The target is nuclear receptor 2C2-associated protein, or possibly one domain of it. The site is mostly loops, with an aromatic patch (F65, F119, F120), a polar stretch (Q62, D91, N93) and an acidic pair (E29, E30). A helix adds M18 and F19, and a strand adds Y126.

Target sequence: MKNFKCRVSSVQNRAVKMFGSKYMFDNNEETCWSSDQGCPQWVELQSENGEKRISSFSIQFQGGFAGKDCVLEVKSSDSSDIISEPFYPEDVNTLQHFTLKTPKKGETFIFRFISSTDFFGRVVIYKLDVNED

The binder, an antibody Fv, starts as: VH: EVQLVESGAEVKKPGASVKVSCKASGYTFTKFPTTWVRQAPGQGLEWMGWIYAGDGRTNYAQRLQGRVTMTTDTSTSTAYMELRSLRSDDTAVYYCARLVYGLILSEEEADQPWGQGTLVTVSS VL: DIQMTQSPSSLSASVGDRVTITCRASQSVRRNVNWYQQKPGKAPKLLISAASFLRSGVPSRFSGSGSGTDFTLTISSLQPDDFATYYCQQWLNLKFTFGQGTKLEIK

Co-folded model of the target and the binder:
Amino acid sequence: MKNFKCRVSSVQNRAVKMFGSKYMFDNNEETCWSSDQGCPQWVELQSENGEKRISSFSIQFQGGFAGKDCVLEVKSSDSSDIISEPFYPEDVNTLQHFTLKTPKKGETFIFRFISSTDFFGRVVIYKLDVNED
Amino acid sequence: EVQLVESGAEVKKPGASVKVSCKASGYTFTKFPTTWVRQAPGQGLEWMGWIYAGDGRTNYAQRLQGRVTMTTDTSTSTAYMELRSLRSDDTAVYYCARLVYGLILSEEEADQPWGQGTLVTVSS
Amino acid sequence: DIQMTQSPSSLSASVGDRVTITCRASQSVRRNVNWYQQKPGKAPKLLISAASFLRSGVPSRFSGSGSGTDFTLTISSLQPDDFATYYCQQWLNLKFTFGQGTKLEIK
């Protein structure tokens, strides 16, 4: 993910070398980020070179470990307000595309998975893409 | 000690139903799914489905959809599997198990206790 | 439903032999494959999770590999305690399928 620094809420059993955040962005369908147990889980993208305007995003989960009630939160450098938009993935393995109602501008984008389809609140993501305007 | 204890063996006629129970002890029953697997004599393992006691969600093998119902009683930490419209090829040992799946598992998650198995014989 | 095809269905081997059991999925299951060992009259025991993670208490002579559609269980030097039936199992989307089993017998 160029020009973004990524952080995540957790990595299952701290196995960063195997399931760390970078595996959402390596264009490899066999590698993934795998969170620890508990809700919520989140992925934070922080722009490294100024504010970005995002119009849509795509997420590929593992079925059985998908975000259920989810929110995109956007933070601007010049405002303390958080702009948010809920999204509701399907519990499937295929890449899912989400178009925002209006493009959101900011420097920090947080994908918050308030709940998960997993019994223990785990989330597994093979791919996360954001689309700039 | 984590244990799953199943009900006793049953003999049924074709067309009848059977309900096998699985009493859990030694763990928080509502935090885990209970999975049912059967094995016909001399044959391999067949997944039947699971039930999550925390919220009652179920998932059944497509082959058994419409004939199987799984339930729980959280007050007694007991899971039930009912199979209806029995046929002779439903003769099998029926296991319950606490199975957890994931790309990486903690030691507790990887501990998969199984019941002792319940022989159900369906004969005319 | 995803089909899991094991090969061979049975195998005769001697103590000390290297044994390889394969499993093929009808579609990609990524790394969502477990391997089980079952002895007569007993419930199955989990050996390997997520294609390659050896479970605690399982001897290091057992190993697993593969991703996608092709998976392998290997026993590097067969011991008397290893004569059993082995099953692969996929768990993609938490709808499961077992392979048909591989019976490993003493020669």

Numbering is sequential along each chain. Antibody residues are marked VH or VL, and unmarked ones belong to the target. Every structure and binding effect here comes from computation, not measurement. Each candidate is compared with the parent sequence, the best design so far, which stays unless a candidate outranks it.

Problem: What do VL R30E and VL R31N do? VL R30 hydrogen-bonds to N93 and the E29 backbone and lies against Y126, while VL R31 has no stable partner.

Solution: Predicted binding is far weaker, and no reliable pose emerges. Removing positive charges and adding a negative one beside E29 and E30 probably causes repulsion.

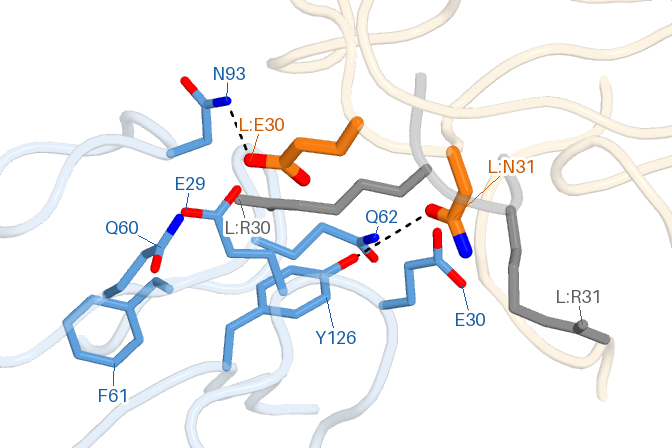
VL R30E and VL R31N near E29, E30 and Y126, with old side chains gray, new ones orange and target residues blue. Each close-up shows one of several predicted models, with close polar atoms joined by dashes; the description keeps to bonds found in a majority of the models.

Problem: How about VH G102L with VL F53Y? The glycine grazes F65 and R122, and the phenylalanine rests on M18.

Solution: The calculation strongly disfavors the pair and cannot place the antibody with confidence. Leucine may crowd a tight spot, though the tyrosine could also contribute.

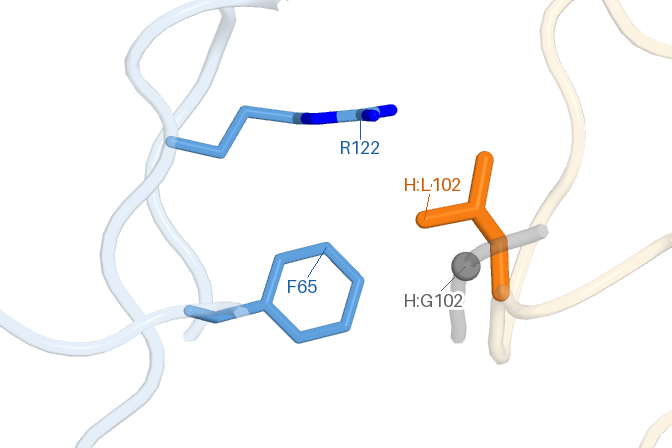
VH G102L with F65 and R122.

Problem: VH S106 makes no lasting contact, so what happens with VH S106D?

Solution: The candidate ranks lower. Aspartate hydrogen-bonds to Q37, but VH E109 loses its own bond there and VL W91 leaves F65. The new bond seems merely to replace an old one.

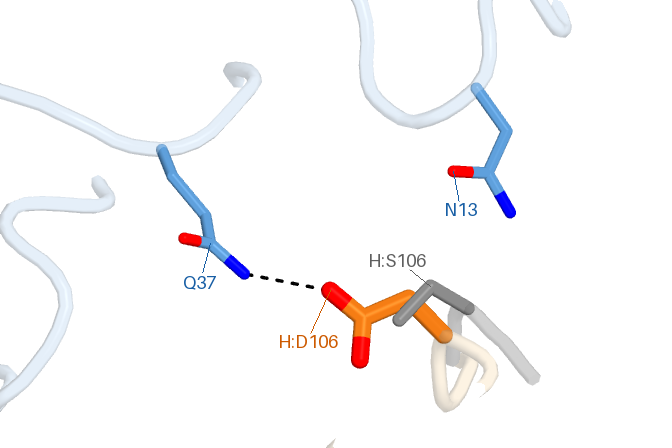
VH S106D with N13 and Q37.

Problem: What follows from VH F32Y and VH P33G, where the old residues pack against F120 and F119, respectively?

Solution: The ranking is about level. Tyrosine keeps the F120 contact. Glycine hardly reaches F119, but VH L99 now meets that ring and may compensate.

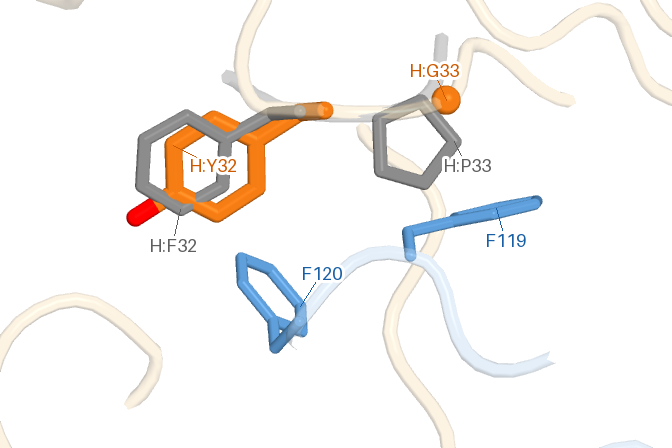
VH F32Y and VH P33G with F119 and F120.

Problem: What does VH G102N do to the glycine's glancing contact with F65 and R122?

Solution: Predicted binding is weaker. Asparagine packs against both, while VL W91 loses F65. Together with the leucine candidate, this suggests there is little room for a side chain.

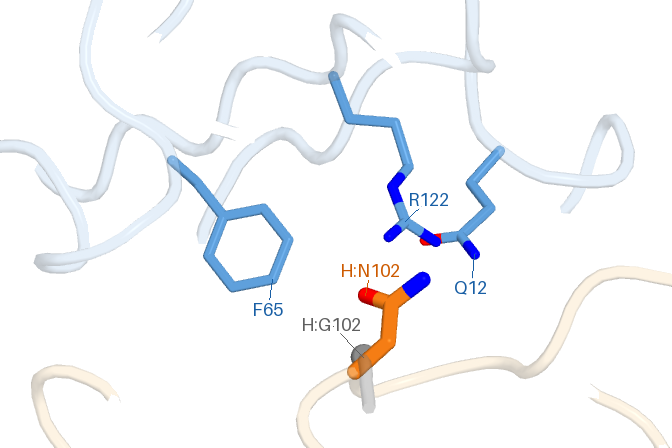
VH G102N with Q12, F65 and R122.

Problem: How do VL S28G and VL L92R fare? The serine brushes E30, and the leucine lies against N93.

Solution: They are disfavored by the calculation. Glycine loses touch with E30. Arginine hydrogen-bonds to N93 as VL R30 stops doing so, so the arginines may be competing, although neither mutation is tested alone.

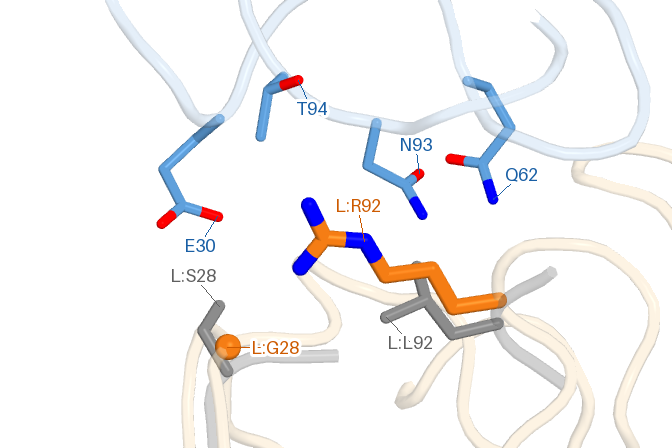
VL L92R and VL S28G with E30, Q62 and N93.

Problem: What about VH L103F with VL L92D? The VH leucine touches F19 and V124, and the VL leucine touches N93.

Solution: Predicted binding is stronger, and both mutations enter the parent sequence. Phenylalanine keeps the old contacts and reaches C32. Aspartate hydrogen-bonds to N93, and its backbone bonds to Q62 and N93. Fuller hydrophobic packing and a better polar match are both plausible, but their shares cannot be separated.

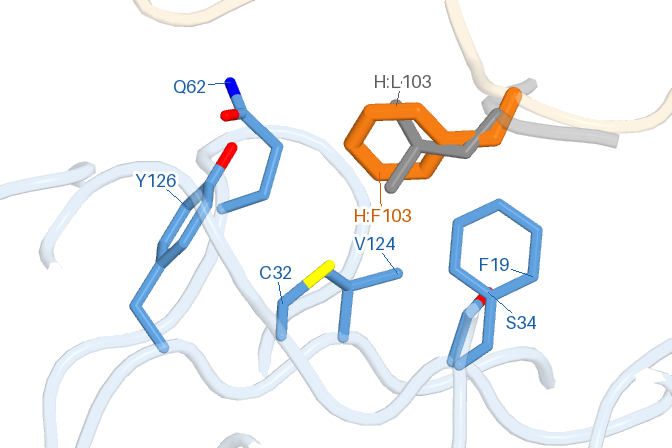
VH L103F with F19, C32 and V124.

Problem: What changes with VL R30K, given that the arginine bonds to the E29 backbone and leans on Y126?

Solution: The ranking hardly moves. Lysine gives up the hydrogen bond but packs against E30 and Y126. Either long, positive side chain appears to suit this acidic edge.

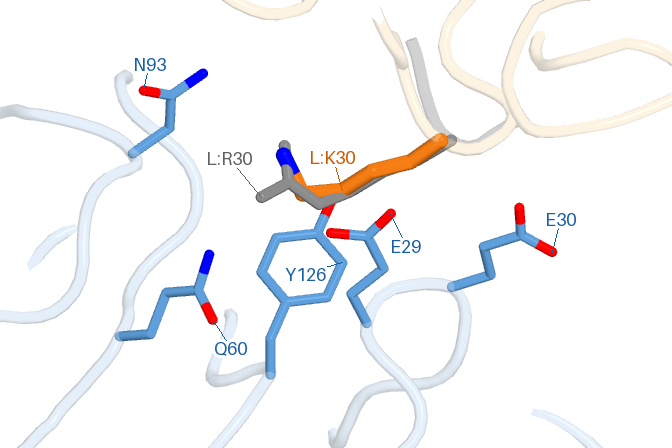
VL R30K with E29, E30 and Y126.

Problem: VL L94 sits against G63 and G64. What is the effect of VL L94K?

Solution: This candidate ranks higher and becomes the parent sequence. Lysine still covers both glycines, and it adds a salt bridge and a backbone hydrogen bond to D91. Its hydrocarbon stem likely does leucine's job while its charged tip reaches a new partner.

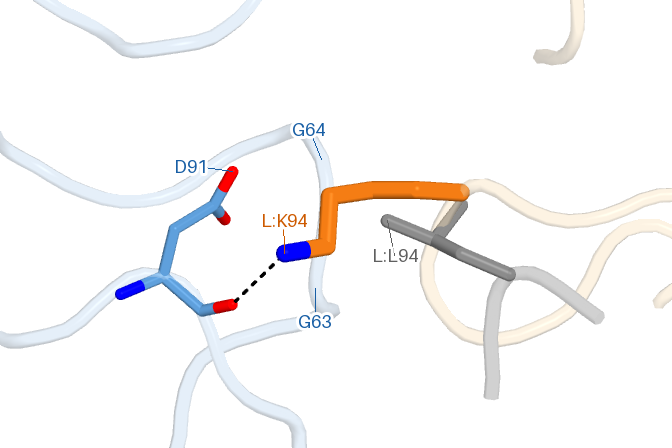
VL L94K with G63, G64 and D91.

Problem: Where does VL K94R lead, starting from a lysine that covers G63 and G64 and pairs with D91?

Solution: Predicted binding is essentially unchanged, so lysine stays. Arginine keeps the packing and salt bridge without the backbone bond, suggesting that reach and charge matter most.

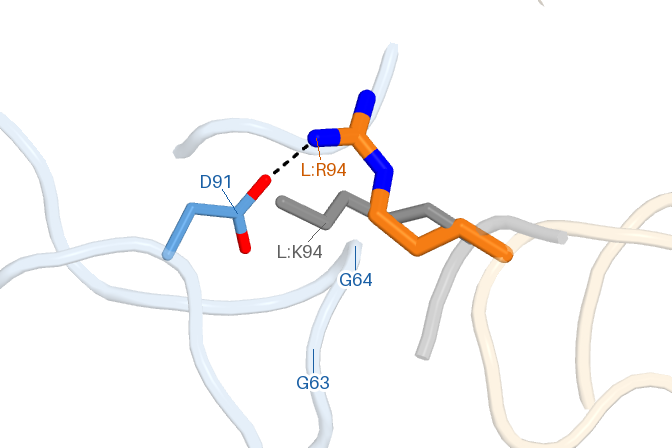
VL K94R with G63, G64 and D91.

Problem: What comes of VH E109P with VL D92E? The glutamate touches F120 and forms a salt bridge with R122, and the aspartate bonds to Q62 and N93.

Solution: The candidate ranks far lower. Proline has no steady partner, and the new VL glutamate holds N93 but not Q62. The lost salt bridge, a distorted VH loop or the longer acid could each be responsible.

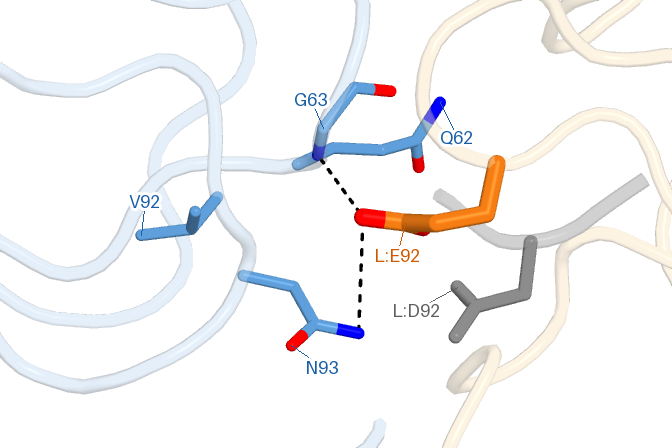
VL D92E with Q62 and N93.

Problem: How does VH I104P compare? Isoleucine packs against Q12, N13 and F19, and its backbone bonds to Q12.

Solution: The calculation shows no clear preference. Proline retains F19 and the backbone bond, so the other packing may be dispensable.

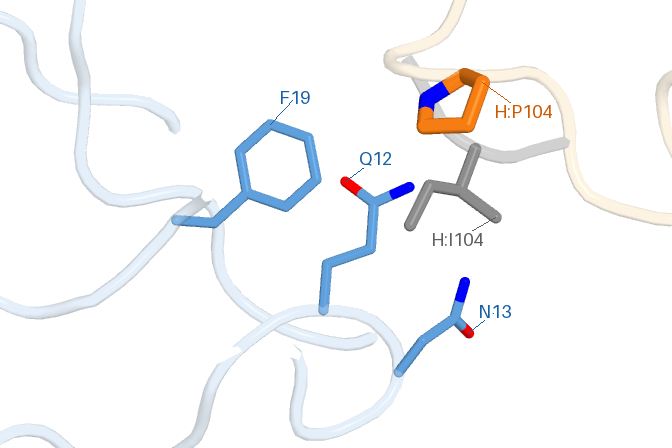
VH I104P with Q12, N13 and F19.

Problem: What results from VH F103I with VL D92Y? The phenylalanine contacts F19, C32 and V124, and the aspartate bonds to Q62 and N93.

Solution: The two designs rank about equally. Isoleucine keeps F19 and V124, while tyrosine packs on N93 and bonds to it through the backbone. VL R30 also bonds to N93 again, perhaps offsetting the lost C32 and Q62 contacts.

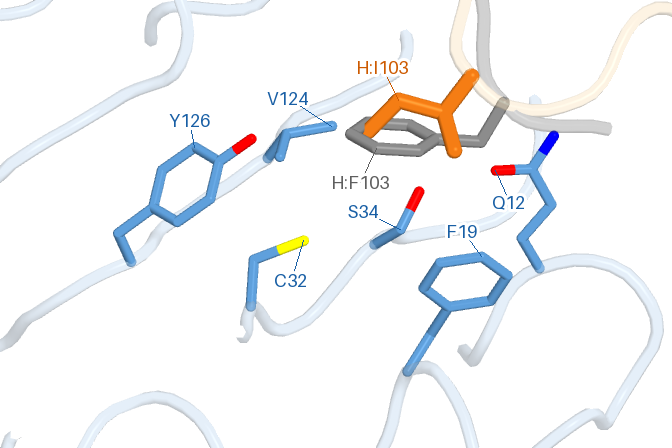
VH F103I with F19, C32 and V124.

Problem: And VH Y52T with VH F103Y? The old tyrosine rests on F119, and the phenylalanine on F19, C32 and V124.

Solution: Binding is predicted to weaken. Threonine still touches F119, and the new tyrosine trades C32 for a hydrogen bond to Y126. A smaller cover for F119 or a hydroxyl in a hydrophobic spot might explain the drop.

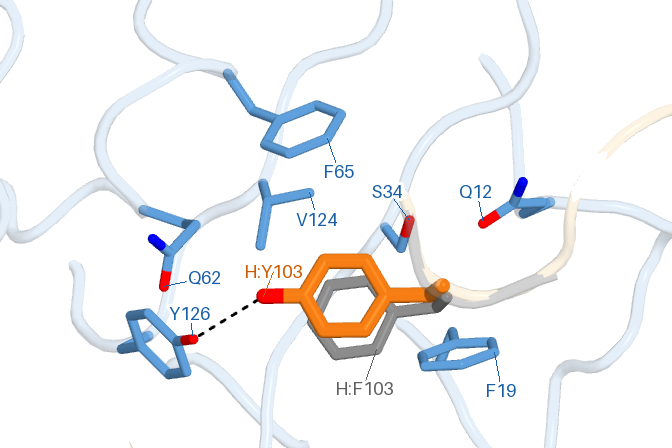
VH F103Y with F19, V124 and Y126.

Problem: What do VH F32S and VL R30F bring? VH F32 meets F120, while VL R30 engages Y126 and the E29 backbone.

Solution: The calculation disfavors them. Serine lets go of F120, and VH P33 and VH W50 lose F119. The new phenylalanine lies against E29, E30 and Y126 but offers no charge. Both the loosened aromatic packing and the missing charge may hurt.

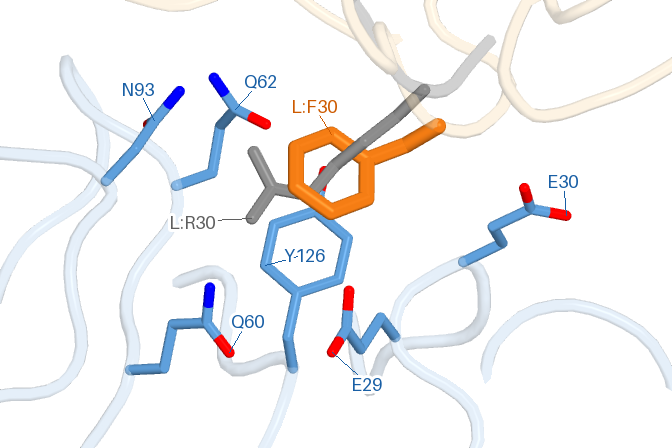
VL R30F with E29, E30 and Y126.

Problem: What happens when VL R30K accompanies VL N32G? The arginine contacts Y126 and the E29 backbone, and the asparagine bonds to Q62.

Solution: The candidate ranks higher, and both mutations are kept. Lysine retains Y126, glycine has no steady contact, and VH R57 and VH V100 now pack on F119. VL R30K alone was neutral in an earlier parent sequence, which points to glycine or the combination. The local contacts do not explain the gain, though glycine may let the loop settle differently.

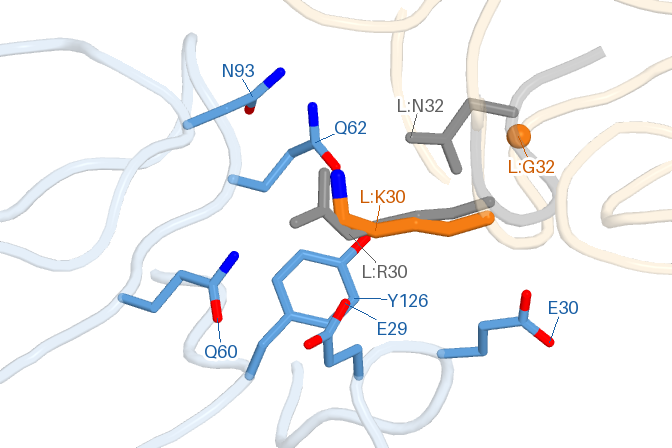
VL R30K and VL N32G with E29, Q62 and Y126.

The best design overall carries VH L103F and VL R30K, N32G, L92D and L94K. It ranks far above the start, with a confidently predicted interface.

Final sequence: VH: EVQLVESGAEVKKPGASVKVSCKASGYTFTKFPTTWVRQAPGQGLEWMGWIYAGDGRTNYAQRLQGRVTMTTDTSTSTAYMELRSLRSDDTAVYYCARLVYGFILSEEEADQPWGQGTLVTVSS VL: DIQMTQSPSSLSASVGDRVTITCRASQSVKRGVNWYQQKPGKAPKLLISAASFLRSGVPSRFSGSGSGTDFTLTISSLQPDDFATYYCQQWDNKKFTFGQGTKLEIK

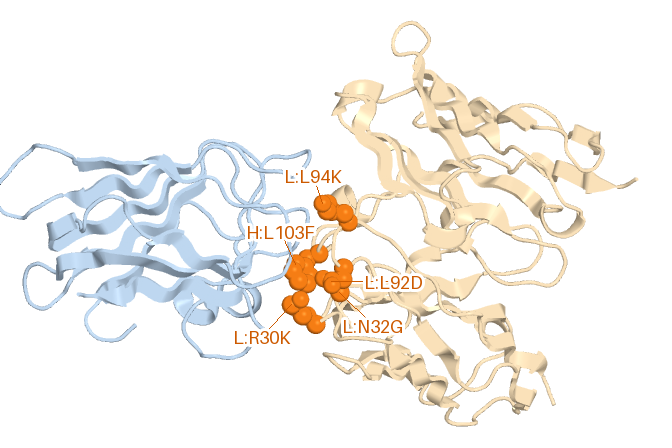
The final complex, with the target pale blue, the antibody pale orange and side chains that differ from the start as orange spheres.

The predictions favor keeping F119 and F120 covered, with an aromatic ring at VH 32 and support from VH W50, VH Y52 and VH Y101. They favor a hydrophobic side chain at VH 103 against F19, and glycine at VH 102. On the VL side, they favor lysine or arginine at 94 to reach D91, a long positive residue at 30 near the acidic pair, and glycine at 32, at least alongside VL K30. VL 92 does well with aspartate bonding to Q62 and N93, though tyrosine is tolerated in one pairing.

The calculations argue against asparagine at VH 102 and aspartate at VH 106. Leucine at VH 102, an acid at VL 30, proline at VH 109 and much smaller residues at VH 32 or VH 52 also look risky, but each is tested only with a second mutation.